# Side-chain changes in a minibinder against profilin-1

This site on profilin-1, an actin-binding protein, poses a mixed chemical problem. Exposed nonpolar side chains lie among charged residues and backbone groups, on strands flanked by helices and loops. A binder has to cover that surface while compensating for the water it strips from the polar atoms.

Target sequence: MAGWNAYIDSLMADGTCQDAAIVGYKDSPSVWAAVPGKTFVSITPAEVGVLVGKDRSSFFVNGLTLGGQKCSVIRDSLLQDGEFTMDLRTKSTGGAPTFNVTVTMTAKTLVLLMGKEGVHGGLINKKCYEMASHLRRSQY

Starting minibinder, 83 residues: GLDAEEREARELEANPIKDKEEMARRILDLMERLVPHAGEKKGQELFQRALELYSKHIHHSMTGPWKRLHDLYERFEKVKEAN

In silico complex, binder last:
Amino acid sequence: MAGWNAYIDSLMADGTCQDAAIVGYKDSPSVWAAVPGKTFVSITPAEVGVLVGKDRSSFFVNGLTLGGQKCSVIRDSLLQDGEFTMDLRTKSTGGAPTFNVTVTMTAKTLVLLMGKEGVHGGLINKKCYEMASHLRRSQY
Amino acid sequence: GLDAEEREARELEANPIKDKEEMARRILDLMERLVPHAGEKKGQELFQRALELYSKHIHHSMTGPWKRLHDLYERFEKVKEAN
């Protein structure tokens, strides 16, 4: 997936985000591209299964993980036509900062984006949604 | 305790309001009433039900409500962590 790294670079270019990934969710889920050495590069097939699974309520109670990072689900419209977005917040212990995360779904991929400290979730959602829209127009 | 808040959640779940601005306002007002109760198991349960209601009925393009949602979520989590 050599060309997929260019999309990661584009998502990261303005300095508002600390992590990004593009993940294939069909059949055998896998990370197609991600920021090296960060959280999303370690996303597992089981974690992808939670994101795209039919159970849309348990993660509001229990949270979920992404690359082992615990997250709370704030809003879920990931499987909803015309939306295809999910907003999350990382969890922390001991008062460490938390970050806004958006997951979007395209025909073949999930696009994940994590903002830096203090970056509003609205900006992260917009950036992620726009990239997913671009990929959908390119049949991905 | 939280009998009125639970009744509101049940009402919105059973009879969603067609006017999406009003539906968003009712959900967010409920969440706001729950913020002081974030240390309580019932308060946490009702807040999660309100998040589900929001996701089901409110489009992300409604930016005012969406901003308020995130602000309330952060306030709720701060109270929860303080307890």

All structures and outcomes here were computed, and none rests on a binding measurement. The binder met the target through its third and fourth helices and the loop between them. Each step altered the best design so far, called the parent, and was compared with it.

## Step 1: Q48Y

Binder Gln48, which lay against target Phe60 from the third helix, became tyrosine. The change was predicted to strengthen binding and was kept. Tyr48 reached target Val61 as well as Phe60, and among other shifts, binder Glu52 gained a hydrogen bond to target Ser57. The ring probably covered this nonpolar patch more fully than the amide had.

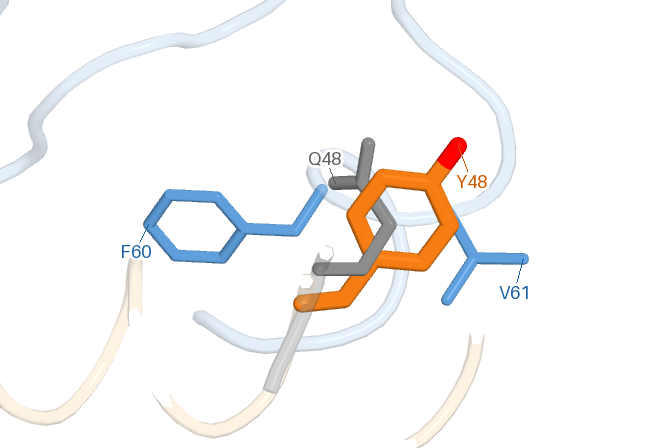
Q48Y beside target Phe60 and Val61, with the old side chain gray, the new one orange and target residues blue. Each close-up shows one of several predicted models, with close polar atoms joined by dashes; only those that persist from model to model count as bonds in the text.

## Step 2: L51Q

Glutamine replaced binder Leu51, another neighbor of target Phe60. The result was a predicted gain, and this variant became the parent. Gln51 still touched Phe60 and added hydrogen bonds to the backbone of target Val73 and Ile74. Its amide likely satisfied strand groups that leucine could not pair with.

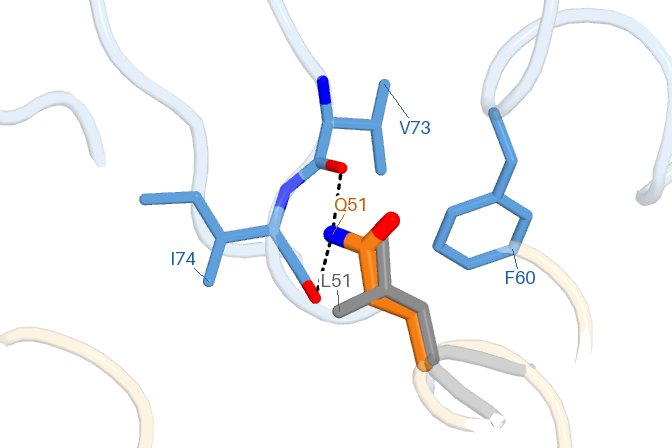
L51Q with target Phe60, Val73 and Ile74.

## Step 3: Y73R

In the fourth helix, binder Tyr73 hydrogen-bonded to target Ser72 and rested against Ser72 and Ile74. Changing it to arginine brought a large predicted loss, so tyrosine stayed. Arg73 bonded to the backbone of target Val73 but gave up the old contacts, suggesting that a flexible, charged chain was a poor substitute for a ring against Ile74.

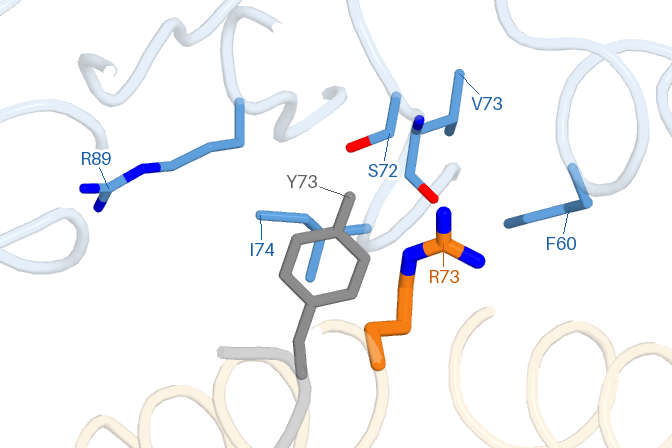
Y73R with target Ser72, Val73, Ile74 and Arg89.

## Step 4: Y54K+S55Y

Binder Tyr54, which leaned on target Arg75, became lysine, while binder Ser55, hydrogen-bonded to target Asp76 and Ser77, became tyrosine. The pair was predicted to weaken binding greatly and was dropped. No reliable bound arrangement emerged. A positive charge near Arg75 or crowding at position 55 could have been responsible, but this step did not separate them.

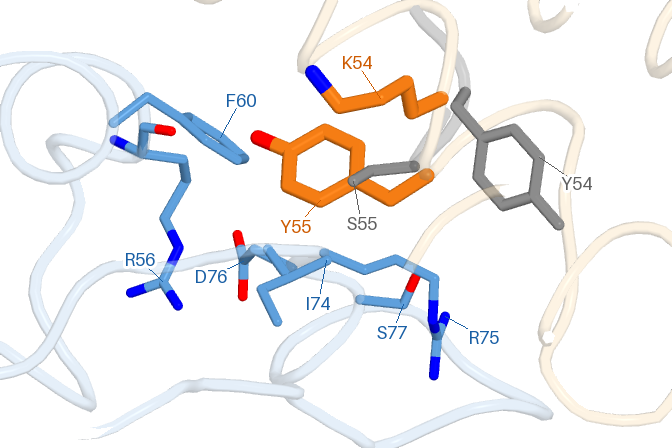
Y54K+S55Y laid onto the parent's pose, near target Arg75, Asp76 and Ser77.

## Step 5: Y48F

Phenylalanine removed the hydroxyl from binder Tyr48, which covered target Phe60 and Val61. A predicted loss followed, and the parent stood. Phe48 touched the same residues, but the hydrogen bond from binder Glu52 to target Ser57 disappeared. The hydroxyl may have supported the polar surroundings indirectly.

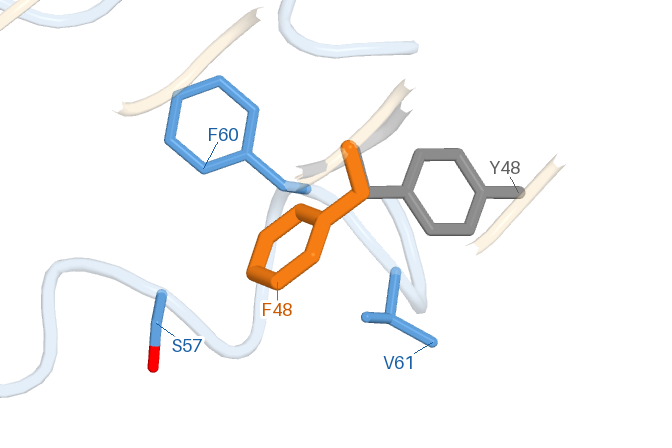
Y48F with target Ser57, Phe60 and Val61.

## Step 6: L69Q

Binder Leu69, seated on target Ile74 and Arg75 from the fourth helix, was changed to glutamine. This was predicted to weaken binding and was not kept. Gln69 traded that packing for a hydrogen bond to the Ile74 backbone. The same substitution had preserved packing at position 51, whereas here the new bond apparently did not repay the lost nonpolar contact.

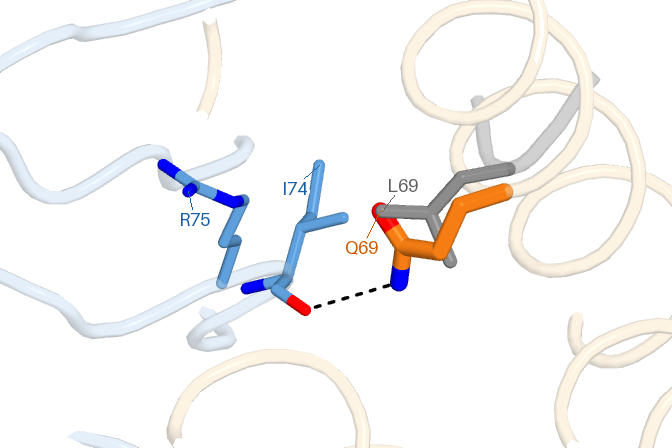
L69Q with target Ile74 and Arg75.

## Step 7: K56N

Asparagine took the place of binder Lys56, a third-helix residue that only grazed target Gln80. Predicted binding was essentially unchanged, and the parent kept lysine. Asn56 was just as marginal a neighbor of Gln80, so neither side chain seemed to contribute much.

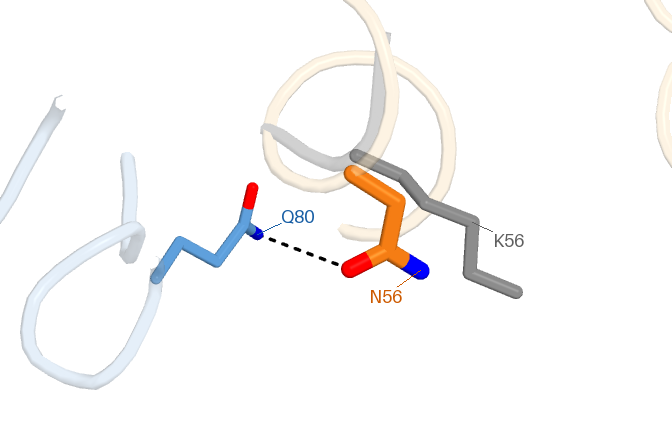
K56N with target Gln80.

## Step 8: H60R

Binder His60, in the loop, lay against target Glu83 and Tyr129 and hydrogen-bonded to Asn125 and, through its own backbone, to Glu83. Arginine here gave a predicted gain and was carried forward. Arg60 kept the same contacts, while the backbone of binder Ser55 gained a bond to target Gln80. A more dependable positive charge near acidic Glu83 may have helped, although no salt bridge appeared in this variant.

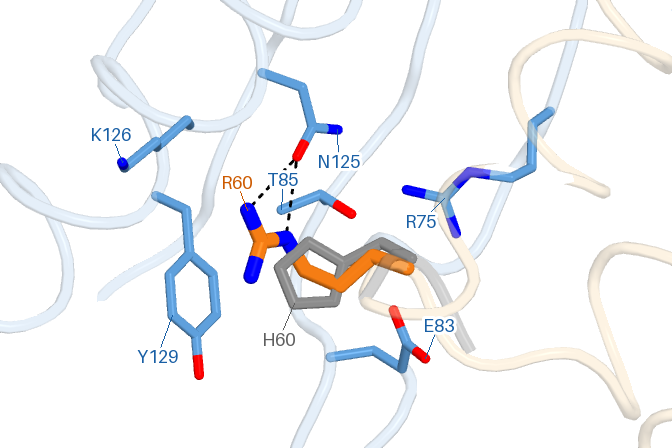
H60R with target Glu83, Asn125 and Tyr129.

## Step 9: Y48F

Binder Tyr48, still on target Phe60 and Val61, was changed to phenylalanine in the parent that now held Arg60. Binding was again predicted to weaken, and tyrosine remained. The ring contacts survived, but this time the bond between binder Ser55 and target Gln80 was lost. The repeat supported a role for the hydroxyl, which its direct contacts did not explain.

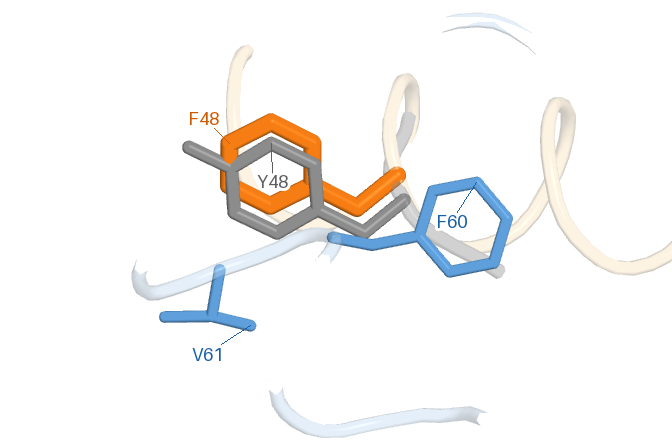
Y48F with target Phe60 and Val61.

## Step 10: S55A

Binder Ser55, in the third helix, sat against target Asp76 and hydrogen-bonded to its backbone, while its own backbone bonded to target Ser77 and Gln80. Substituting alanine caused a large predicted loss and was rejected. The variant could not be placed on the target with confidence. Since alanine adds no bulk, the missing hydroxyl was the likely cause.

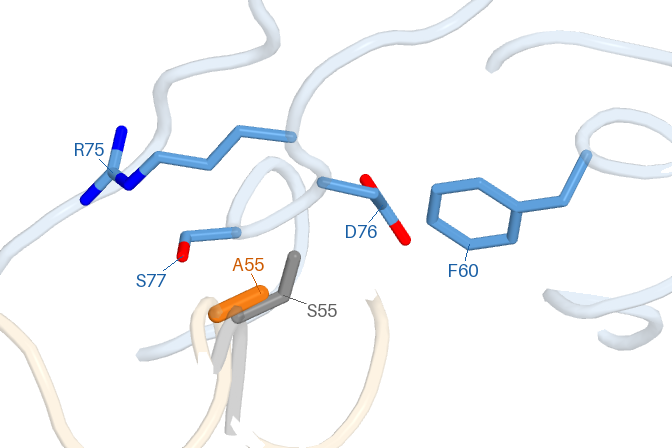
S55A with target Arg75, Asp76 and Ser77.

## Step 11: L69E

Glutamate replaced binder Leu69 over target Ile74 and Arg75. The outcome was a predicted loss, leaving the parent as it was. Glu69 touched Arg75 without forming a salt bridge and no longer reached Ile74, and binder Ser55 lost its bonds to target Ser77 and Gln80. As with glutamine, a polar group seemed unable to replace leucine's cover of Ile74.

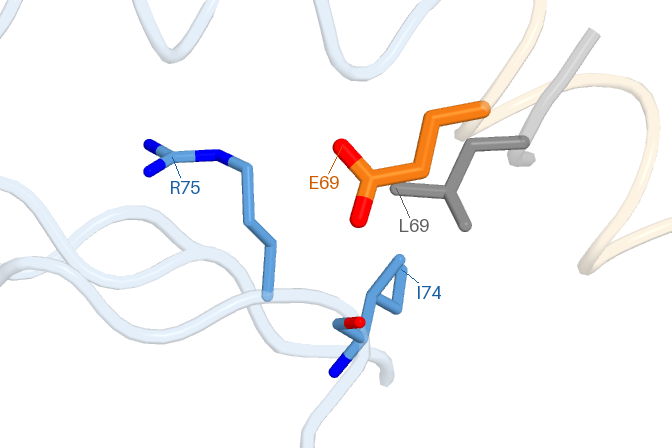
L69E with target Ile74 and Arg75.

## Step 12: S55H+K56N

Binder Ser55, bonded to the backbone of target Asp76, became histidine, and binder Lys56, at the fringe of target Gln80, became asparagine. Together they were predicted to weaken binding sharply, and neither was kept. The modelled complex was too uncertain to read contacts from. Because K56N alone had been neutral in an earlier parent, suspicion fell on the bulky histidine.

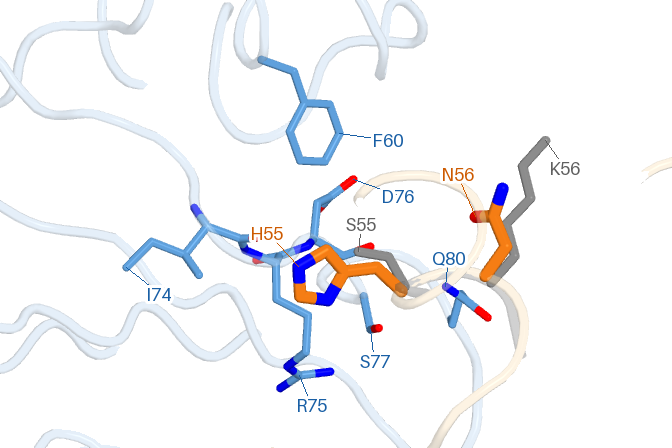
S55H+K56N laid onto the parent's pose, near target Asp76, Ser77 and Gln80.

## Step 13: S55T

Threonine added a methyl group to binder Ser55 while retaining the hydroxyl that had bonded to the backbone of target Asp76. The predicted loss was large, and serine stayed. No trustworthy pose was obtained. A hydroxyl alone was apparently insufficient, perhaps because the branched side chain crowded the site or turned the hydroxyl away.

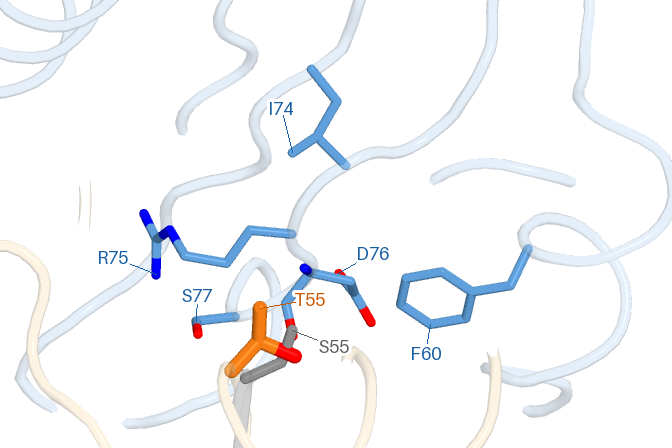
S55T laid onto the parent's pose, near target Arg75, Asp76 and Ser77.

## Step 14: Q51M

Binder Gln51, which touched target Phe60 and bonded to the backbone of target Val73 and Ile74, became methionine. This change was predicted to weaken binding and was set aside. Met51 lay against Phe60 and Ile74 without the hydrogen bonds, and binder Tyr48 lost touch with target Val61. Like the comparison with leucine, this pointed to the value of the amide.

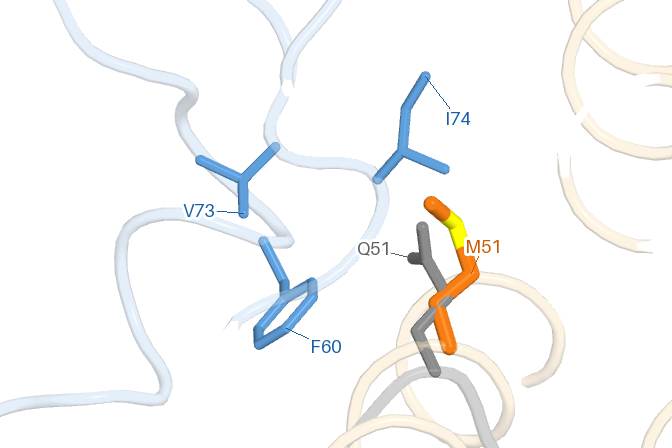
Q51M with target Phe60, Val73 and Ile74.

## Step 15: Q51Y

Tyrosine was placed at binder Gln51, between target Phe60 and the backbone of target Val73 and Ile74. A large predicted loss ruled it out. The binder's position became uncertain, plausibly because a rigid ring could neither fit the space nor reproduce the amide's bonds.

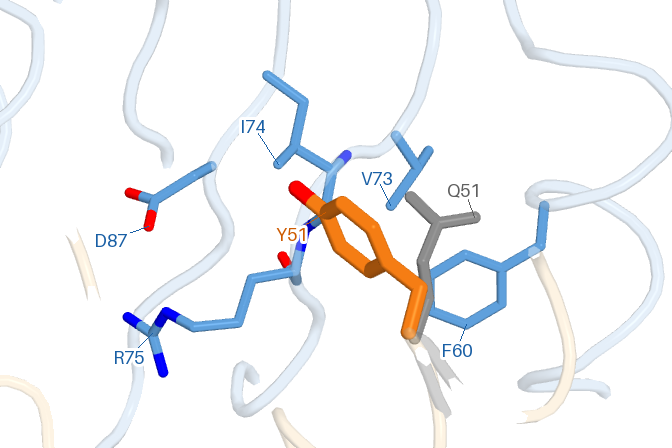
Q51Y laid onto the parent's pose, near target Phe60, Val73 and Ile74.

## Step 16: Q51W

Binder Gln51, with the same contacts to target Phe60, Val73 and Ile74, was next changed to tryptophan. Binding was predicted to weaken severely, so glutamine was retained. No dependable complex resulted. Both aromatic residues fared worse than methionine, which suggested a size limit on top of the preference for hydrogen bonding.

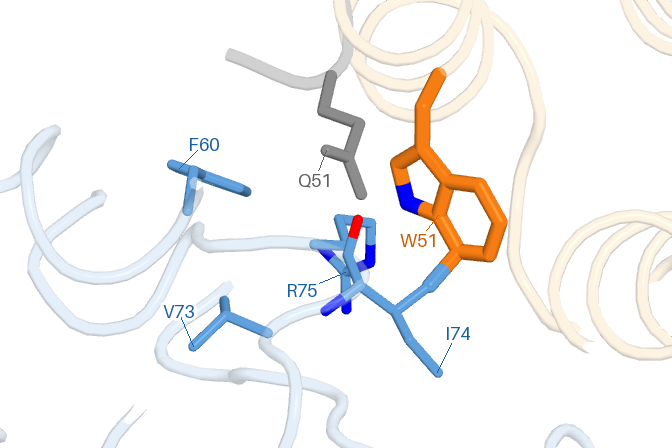
Q51W with target Phe60, Val73, Ile74 and Arg75.

## Step 17: D29R

Arginine reversed the charge of binder Asp29, a second-helix residue with no lasting target contact. The predicted effect was neutral, and the change was not adopted. Arg29 also stayed clear of the target, which probably explained why its charge mattered so little.

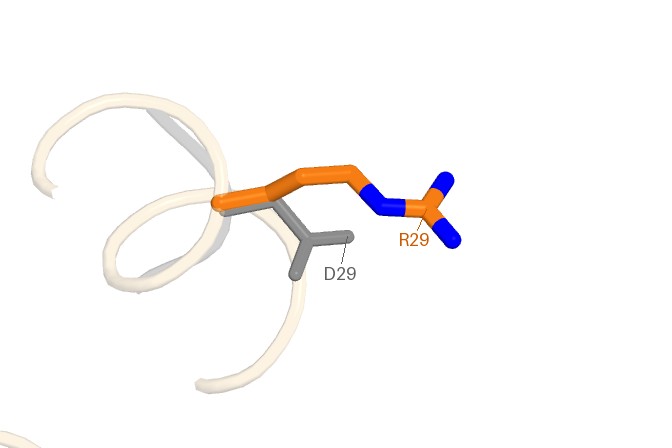
D29R, with no target residue close enough to be drawn.

## Step 18: Y73H

Binder Tyr73, hydrogen-bonded to target Ser72 and resting on Ser72 and Ile74, became histidine. This was predicted to strengthen binding and entered the parent. His73 kept the Ser72 bond and the Ile74 contact. Binder Trp66 gained contact with target Asn125, while binder Glu74 lost its salt bridge to target Arg89. Unlike arginine, the smaller ring preserved the packing on Ile74 and may have fitted more easily, though the contacts did not clearly explain its advantage over tyrosine.

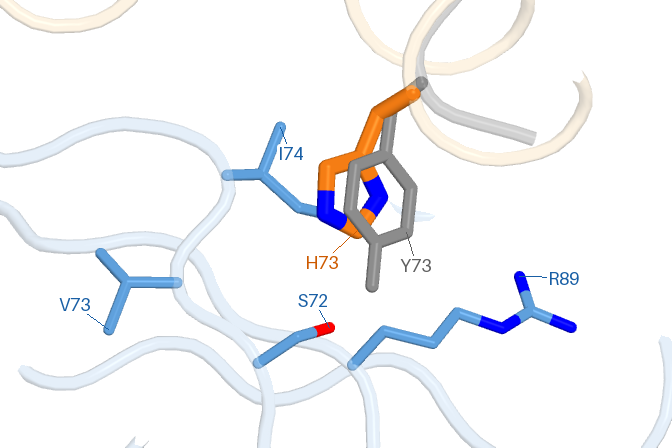
Y73H with target Ser72, Val73, Ile74 and Arg89.

## Step 19: H59P+K67N

Binder His59, a loop residue that touched and hydrogen-bonded to target Glu83, became proline. Binder Lys67, in the fourth helix and without a stable partner, became asparagine. The pair produced a predicted gain and was kept. Pro59 only brushed target Arg75 and Glu83, as Asn67 did target His120. The backbone of binder Lys56 gained a bond to target Gln80, and binder His73 lost its bond to target Ser72. Proline may have stiffened the loop, but neither change was tested alone, so neither could be credited.

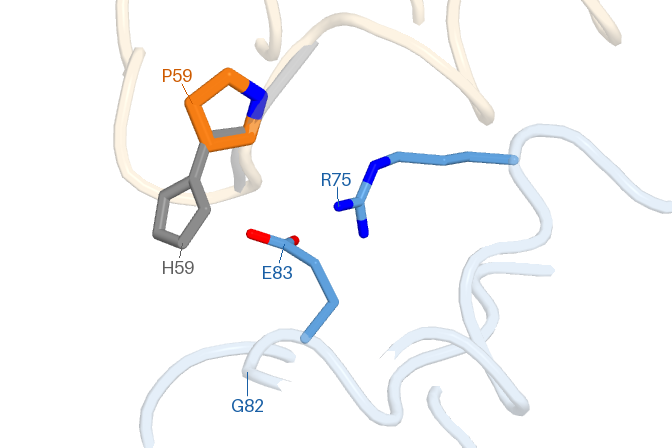
H59P with target Arg75, Gly82 and Glu83.

## The resulting design

The best design carried Q48Y+L51Q+H59P+H60R+K67N+Y73H. It showed a large predicted gain over the start, and its interface was modelled with confidence.

Final sequence: GLDAEEREARELEANPIKDKEEMARRILDLMERLVPHAGEKKGQELFYRAQELYSKHIPRSMTGPWNRLHDLHERFEKVKEAN

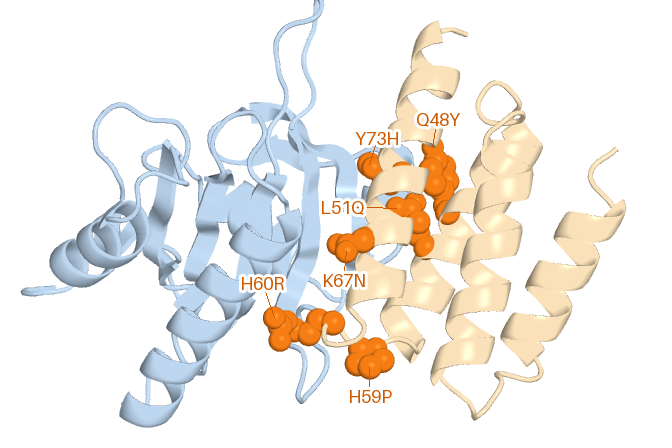
The final complex, with the target pale blue, the binder pale orange and the side chains that differ from the start as orange spheres.

## What profilin-1 wants from a binder

The predictions favored closely fitting polar side chains where the target exposed its backbone: glutamine at binder position 51 for target Val73 and Ile74, and serine at 55 for target Asp76. Around these they favored packing, with tyrosine at 48 over target Phe60 and Val61, leucine at 69 over target Ile74 and Arg75, and a ring at 73, preferably histidine, against Ile74. In the binder's loop, arginine was preferred to histidine at 60, beside target Glu83 and Tyr129. Binder Pro59 and Asn67 were supported only as a pair.

Binder Tyr54 on target Arg75 and binder Trp66, bonded to target Asp87, also belonged to the modelled interface, but their requirements were not tested individually. The single changes at binder positions 29 and 56 made little difference.

The predictions argued most strongly against replacing binder Ser55, even with alanine or threonine, and against large aromatic residues at 51 or arginine at 73. They also disfavored nonpolar chains at 51, polar ones at 69 and removal of the hydroxyl at 48.